# A minibinder for a colicin D domain-containing protein

The target is a colicin D domain-containing protein from Gammaproteobacteria.

Target sequence: MLSSPLDSGIFTRKQLLKKYQSHADDFGFAGRNANNTTLAEFRDKILEHLGSPSTIEKGVYHRYKGSKVFYNPDNNIVVVLKEDGMFLSGWYLEPGSKQEKTILRMRCFK

Starting binder: MSERERLERILRAFEEALKTDRRRARRILAEGLARLGIEGLEELRRLYSSGSPEDARRSREVRRVFFASQ

Predicted structure:
Amino acid sequence: MLSSPLDSGIFTRKQLLKKYQSHADDFGFAGRNANNTTLAEFRDKILEHLGSPSTIEKGVYHRYKGSKVFYNPDNNIVVVLKEDGMFLSGWYLEPGSKQEKTILRMRCFK
Amino acid sequence: MSERERLERILRAFEEALKTDRRRARRILAEGLARLGIEGLEELRRLYSSGSPEDARRSREVRRVFFASQ
């Protein structure tokens, strides 16, 4: 099988596609079909989040043993990486939700 | 090659391209960052909090080019 340019660094095309279909609206992609262009833009949004000076590394997300949580308070978005550092998921934390409260309570790591 | 060295190469290539072709510089930056592992992305975040004037200038250029097209 041919590898994709989206299979590099912490990303696989498969995971980007899966999470695009679930969460891309949270990153500004509402109404845009998944394709190599939009998946690359989605990846770039994840990179922007992870590279942002406002993003705070939190502790392990309880659903994913060993995971790393990266929360940005400026837009209330979280990105989660697997134990091995590979991209797992990202989404918007609805204000007042149980999940938001959980993330806000988590220990910050520097 | 370490992730720190990989980041430095990406930033130098980005900065060189930025002198003449902003769109090419942005592509170099985006594609380079997409190849980094988490250690390299953590190094990028540390650049933002450095007290060094050189690091401040570099981080400002990265933010202007990479994030300005939102």

All structures and effects on binding described here are computed, not measured, and reflect how a structure prediction model judges the interface.

## The helices facing target L47 and L50

Candidate 1 introduces I38M, R45Y and F67L into the starting binder, our initial baseline, and predicted binding is weaker. In the baseline's helix 3, I38 rests on target G85, while R45 hydrogen-bonds to the backbone of target L50 and leans on target F70. Binder F67, in helix 4, lies against target E48. The mutant cannot be placed reliably on the target, and no single mutation can be blamed.

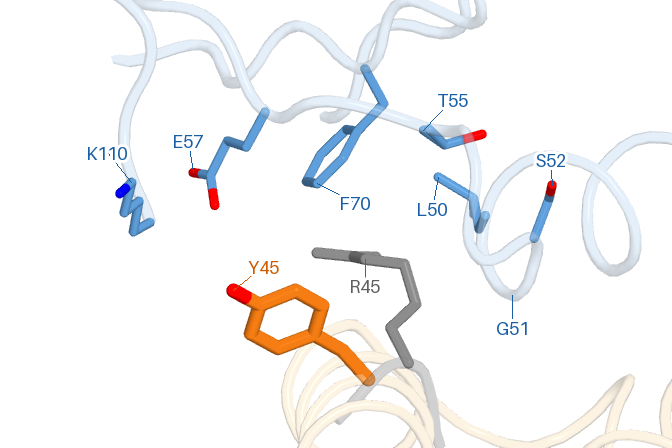
Binder R45Y, overlaid on the baseline pose near target L50 and F70, with the old side chain gray, the new one orange and target residues blue. Throughout, dashed lines are the polar contacts of just the one model drawn; some don't hold up in repeat predictions, and the text doesn't count them.

Candidate 2, A34E in helix 2, is predicted to bind worse. The alanine touches target R43, so a glutamate might seem a natural salt-bridge partner, yet no dependable binding pose emerges. This site may have too little room for a long side chain, even with a complementary charge nearby.

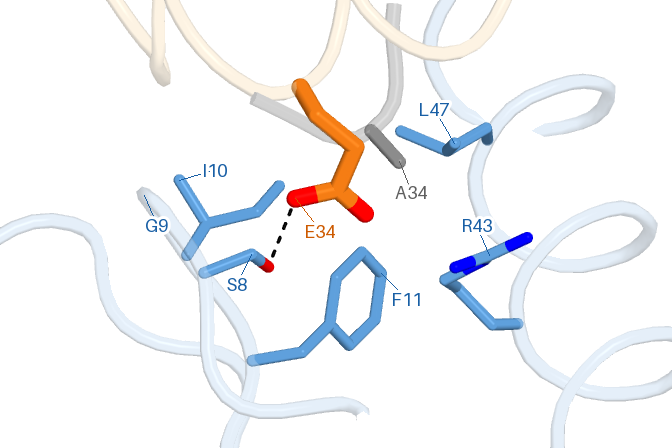
Binder A34E beside target I10, F11, R43 and L47.

Candidate 3 carries L33Y, also in helix 2, and predicted binding weakens. The leucine only grazes target L47, and with tyrosine the binder's placement becomes uncertain. Such a light contact does little to explain the loss.

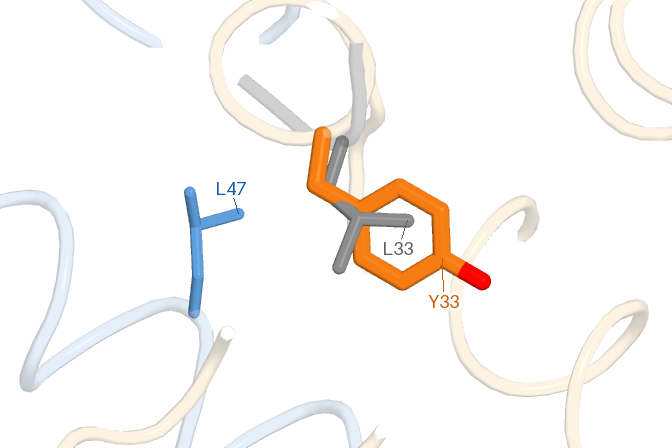
Binder L33Y, overlaid on the baseline pose next to target L47.

Candidate 4 combines L41M, F67I and Q70Y and is predicted to bind worse. In the baseline, L41 of helix 3 makes hydrophobic contact with target I10 and L47, F67 meets target E48, and the terminal Q70 has no lasting partner. The mutant has no trustworthy pose. Reshaping the two contacting side chains is a plausible cause, but the effects cannot be separated.

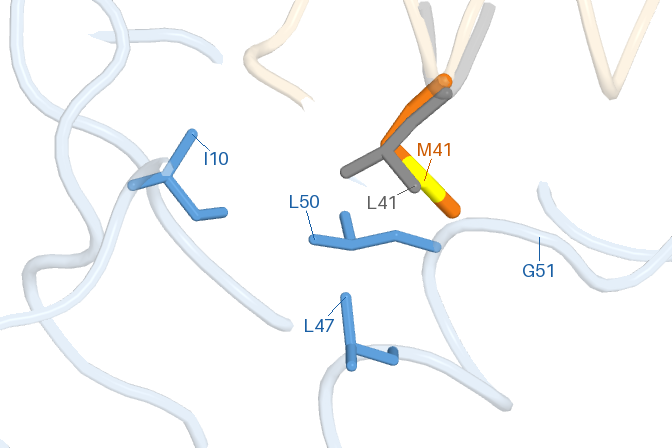
Binder L41M, overlaid on the baseline pose among target I10, L47, L50 and G51.

With R45V alone, candidate 5 has weaker predicted binding. Valine's side chain cannot replace arginine's hydrogen bond to the target L50 backbone, and the model settles on no clear complex. Binder position 45 probably needs a suitably placed hydrogen-bond donor.

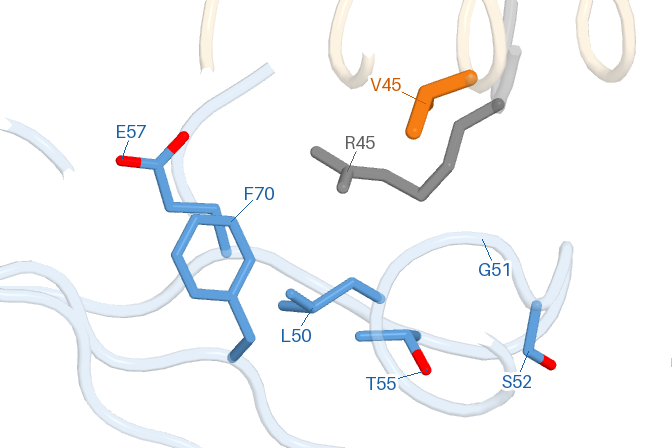
Binder R45V near target L50, S52, T55 and F70.

Candidate 6 makes the mutation L44I in helix 3 and is predicted to bind worse. The leucine just brushes target G51, and the isoleucine version cannot be positioned with confidence. Branching close to the backbone may suit this spot poorly, though the contacts do not settle the matter. The starting design remains the baseline.

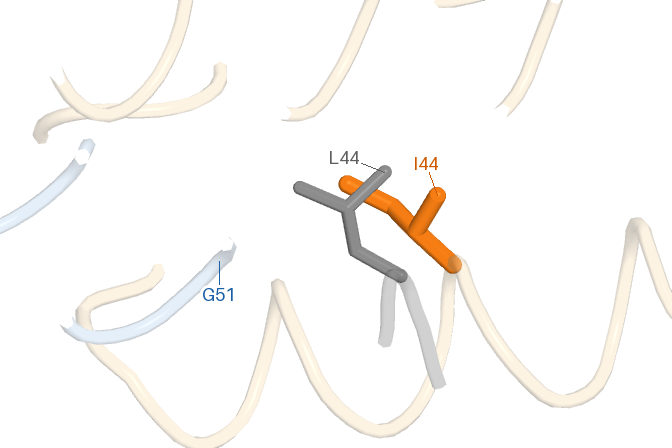
Binder L44I, overlaid on the baseline pose opposite target G51.

Candidate 7 pairs A30L in helix 2 with L41I in helix 3, and predicted binding is stronger. Where alanine hardly reaches target D44 and L47, leucine presses against both and against target E48. Binder position 41 shifts from target I10 and L47 to L50. Meanwhile binder A34 leaves target R43, settles on target L47 and forms a backbone-to-backbone hydrogen bond with target I10.

The helices seem to sit more snugly on this hydrophobic patch, although neither mutation can take the credit alone. Both enter the baseline.

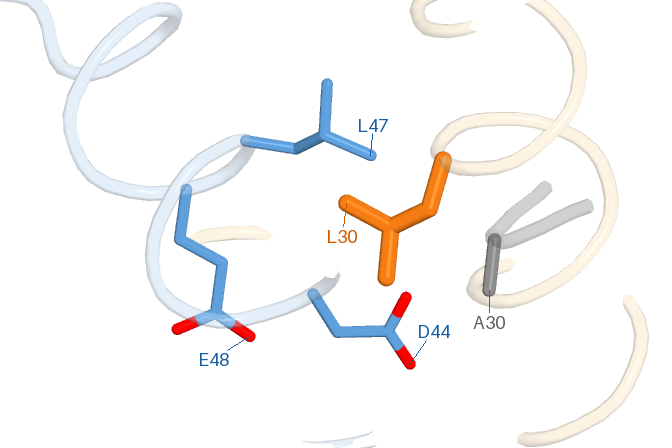
Binder A30L with target D44, L47 and E48.

## Helix 3 beside target T55 and E57

Candidate 8 reverses a charge with E42R, and predicted binding is far stronger. The old glutamate sits near target E57, negative against negative. Arginine forms a salt bridge with E57 and also lies along target K68. Turning repulsion into attraction apparently outweighs the cost of approaching that positive lysine. E42R is carried forward.

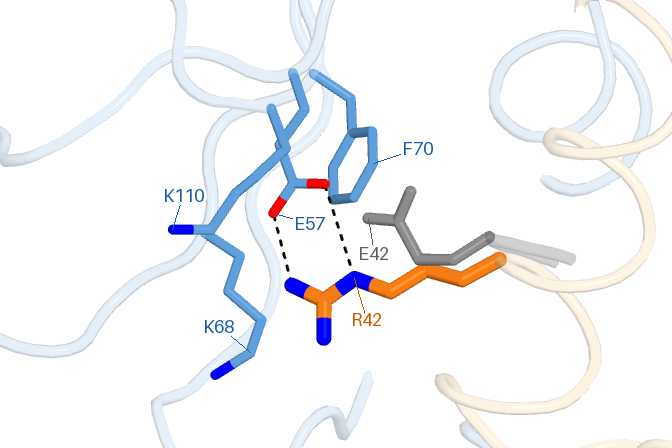
Binder E42R with target E57, K68, F70 and K110.

Candidate 9, with R42V and R45V, is predicted to bind far worse. Binder V42 loses the salt bridge and scarcely reaches target E57 or K68. In this baseline, R45 hydrogen-bonds to the backbone of target L50, S52 and T55, whereas V45 simply rests on target F70. Binder I38 loses its own contact with F70, while binder Y48 gains one with target S52. Short nonpolar side chains appear to be poor substitutes for these polar links, so both arginines stay.

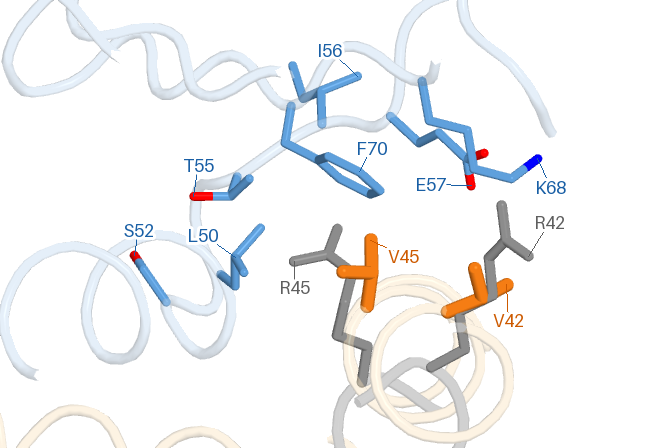
Binder R42V and R45V near target L50, S52, T55, E57, K68 and F70.

Candidate 10 tests R45H and is predicted to bind better. Histidine keeps the hydrogen bond to the target L50 backbone, gives up those to S52 and T55, and nestles against T55 instead. In helix 2, binder R27 gains a salt bridge with target D44 while coming near the positive target R43. A compact donor that fits well may be worth more than a flexible one with additional hydrogen bonds. H45 joins the baseline.

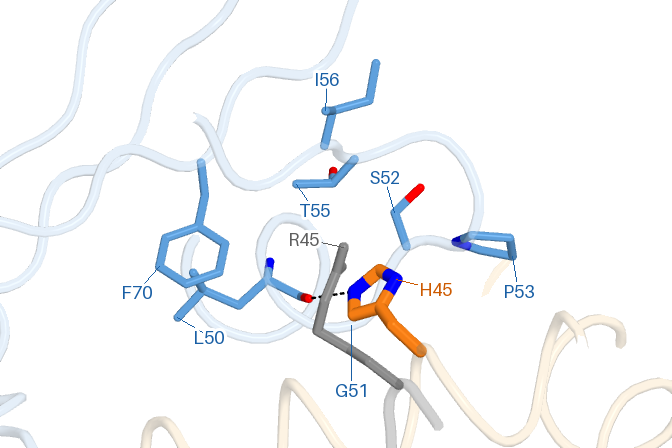
Binder R45H beside target L50, S52 and T55.

## Around target P53 and across the binding face

Candidate 11 brings together S49E in helix 3, G51P in the following loop and A56E in helix 4. Predicted binding is much weaker. None of the original residues touches the target consistently, so lost side-chain contacts do not explain why the pose becomes unreliable. One possibility is that rigid proline distorts a turn that glycine permits, but that mutation is not tested alone.

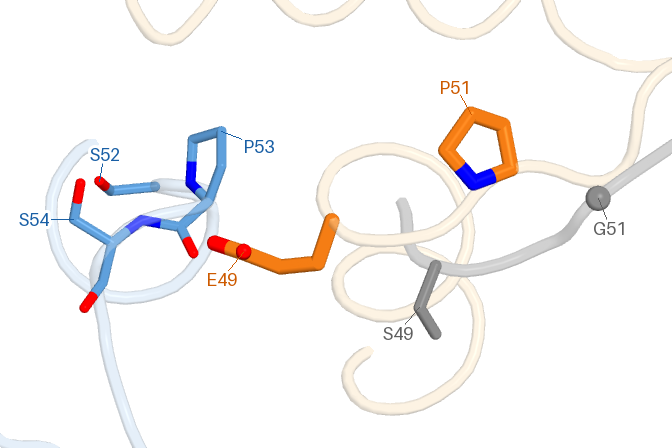
Binder S49E and G51P, overlaid on the baseline pose near target S52, P53 and S54.

Candidate 12 carries R26L, I38E and Y48L and is predicted to bind much worse. In the baseline, R26 of helix 2 forms a salt bridge with target E48, and I38 fits against target K68, F70 and L81. Binder Y48, in helix 3, covers target G51 through P53 and hydrogen-bonds to the G51 backbone.

The mutant has no convincing pose. It removes two polar side chains and puts a charge against a largely hydrophobic surface, and any of these changes could be costly. The baseline is unchanged.

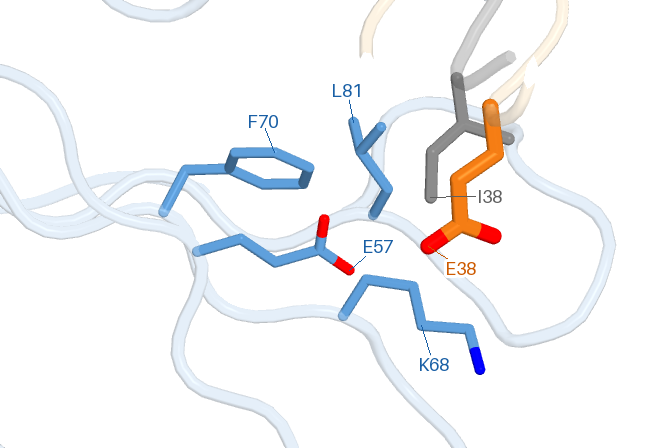
Binder I38E, overlaid on the baseline pose with target E57, K68, F70 and L81.

For candidate 13, with E3A, S49E and R63K, predicted binding is stronger. Binder positions 3, in helix 1, and 49 make no persistent target contact before or after. In helix 4, lysine lies on target P53 just as arginine does. The contacts leave the gain unexplained, and all three mutations pass into the baseline together. S49E, also present in candidate 11, is evidently tolerated in this combination.

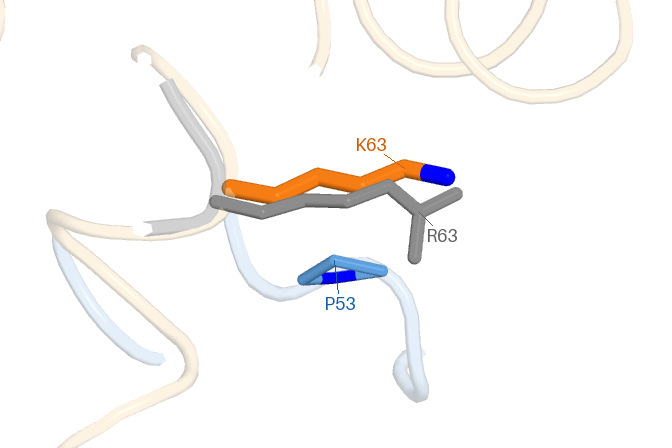
Binder R63K next to target P53.

## Helix 2 and the neighbouring helix 1

Candidate 14 introduces A34L, and predicted binding is weaker. Leucine keeps alanine's contacts with target F11 and L47 and adds target S8 and R43, while binder Y48 picks up target S52. However, the backbone hydrogen bond with target I10 disappears. Together with A34E, this suggests that a larger side chain here holds the two chains apart. Alanine stays.

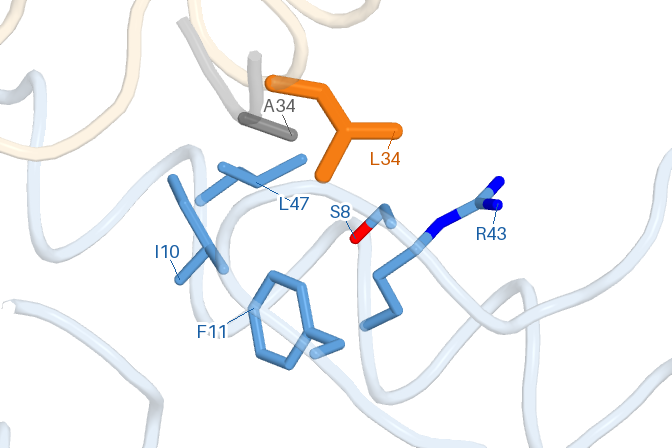
Binder A34L among target S8, I10, F11, R43 and L47.

Candidate 15, R6K in helix 1, leaves predicted binding about the same. The positive charge is preserved, and neither side chain engages the target steadily. The mutation is not kept.

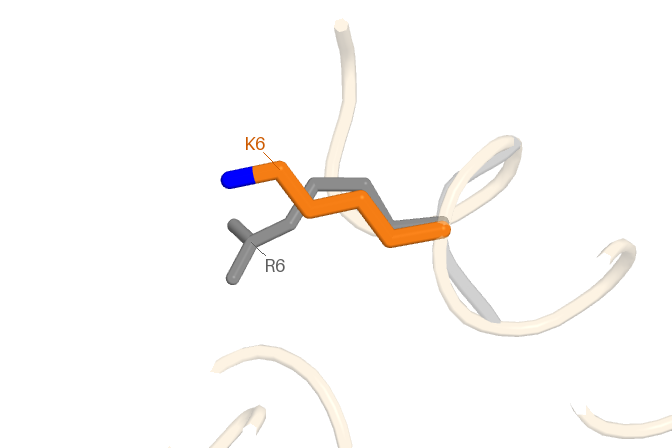
Binder R6K, with no target residue close enough to draw.

Candidate 16 combines R6K, E31D and A56E and is predicted to bind about as well as the baseline. Binder positions 6 and 56 remain without regular partners. In helix 2, D31 hydrogen-bonds to target S4, where E31 has no stable contact. The new bond may merely replace bonds to water, and the baseline stands.

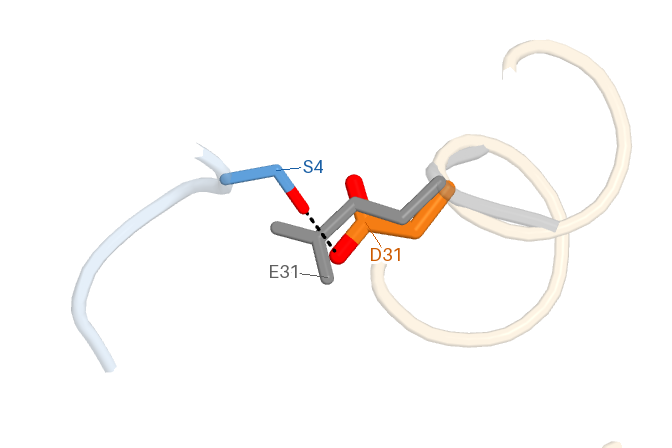
Binder E31D beside target S4.

With R9A in helix 1 and R22P in helix 2, candidate 17 shows essentially unchanged predicted binding. Neither position holds a target contact in either form, which probably accounts for the tolerance. Neither mutation is adopted.

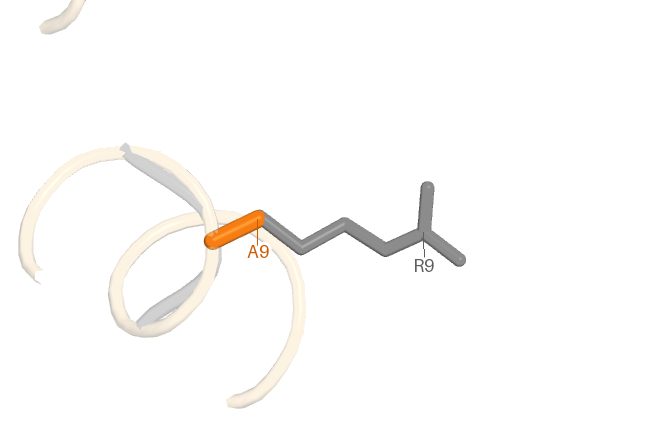
Binder R9A, with no target residue near enough to be shown.

Candidate 18 shortens a helix 2 side chain with L30V and is predicted to bind worse. Valine still touches target D44 and L47, but binder R27 loses its salt bridge with D44 and its closeness to target R43. Leucine's longer reach, or its greater preference for helices, may seat this segment better. L30 is retained.

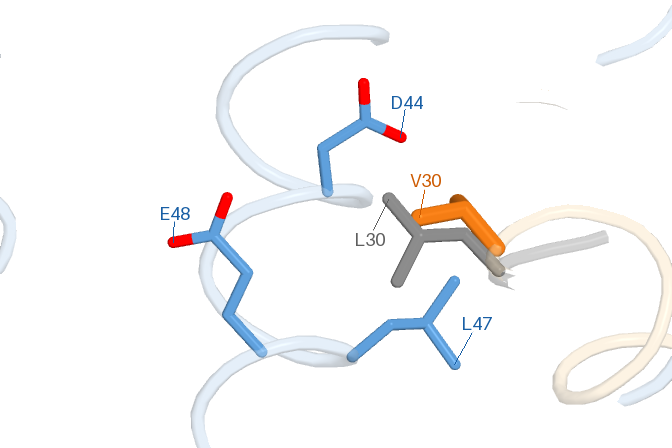
Binder L30V with target D44, L47 and E48.

## The whole interface

The best design is candidate 13, which carries E3A, A30L, L41I, E42R, R45H, S49E and R63K. Its interface is modelled with confidence, and it is predicted to bind far better than the starting binder.

Its sequence: MSARERLERILRAFEEALKTDRRRARRILLEGLARLGIEGIRELHRLYESGSPEDARRSREVKRVFFASQ

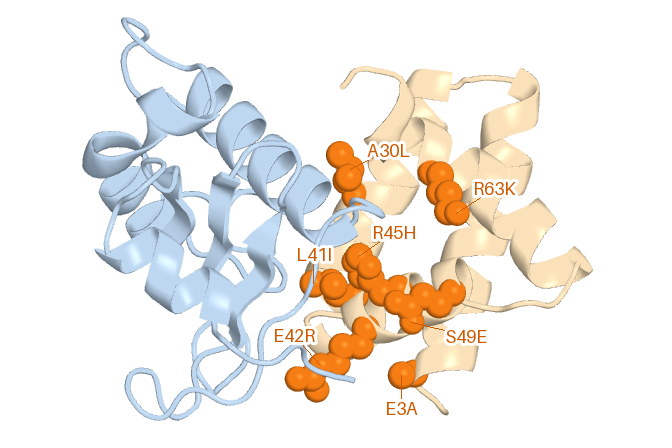
The whole final complex, with the target pale blue, the binder pale orange and side chains that differ from the start as orange spheres.

In binder helix 2, the predictions favor leucine at 30 against target D44 and L47, and a small residue at 34, where the backbone bonds to target I10. Binder R26 and R27 supply positive charge for the acidic patch of target D44 and E48.

In helix 3, they favor arginine at 42 opposite target E57 and a compact donor, histidine, at 45 for the target L50 backbone. Hydrophobic binder residues surround these links: I38 on target K68 and F70, I41 on target L50, and L44 on target G51. Binder Y48, K63 and F66 cover the target stretch from G51 to P53 with aromatic rings and a long side chain, though their individual contributions are untested.

The predictions argue against bulk at binder position 34, negative charge at 42, valine at 30 or 45, tyrosine at 33 and isoleucine at 44. Charge at 38 and proline at 51 also deserve caution, although that evidence comes only from combined mutations.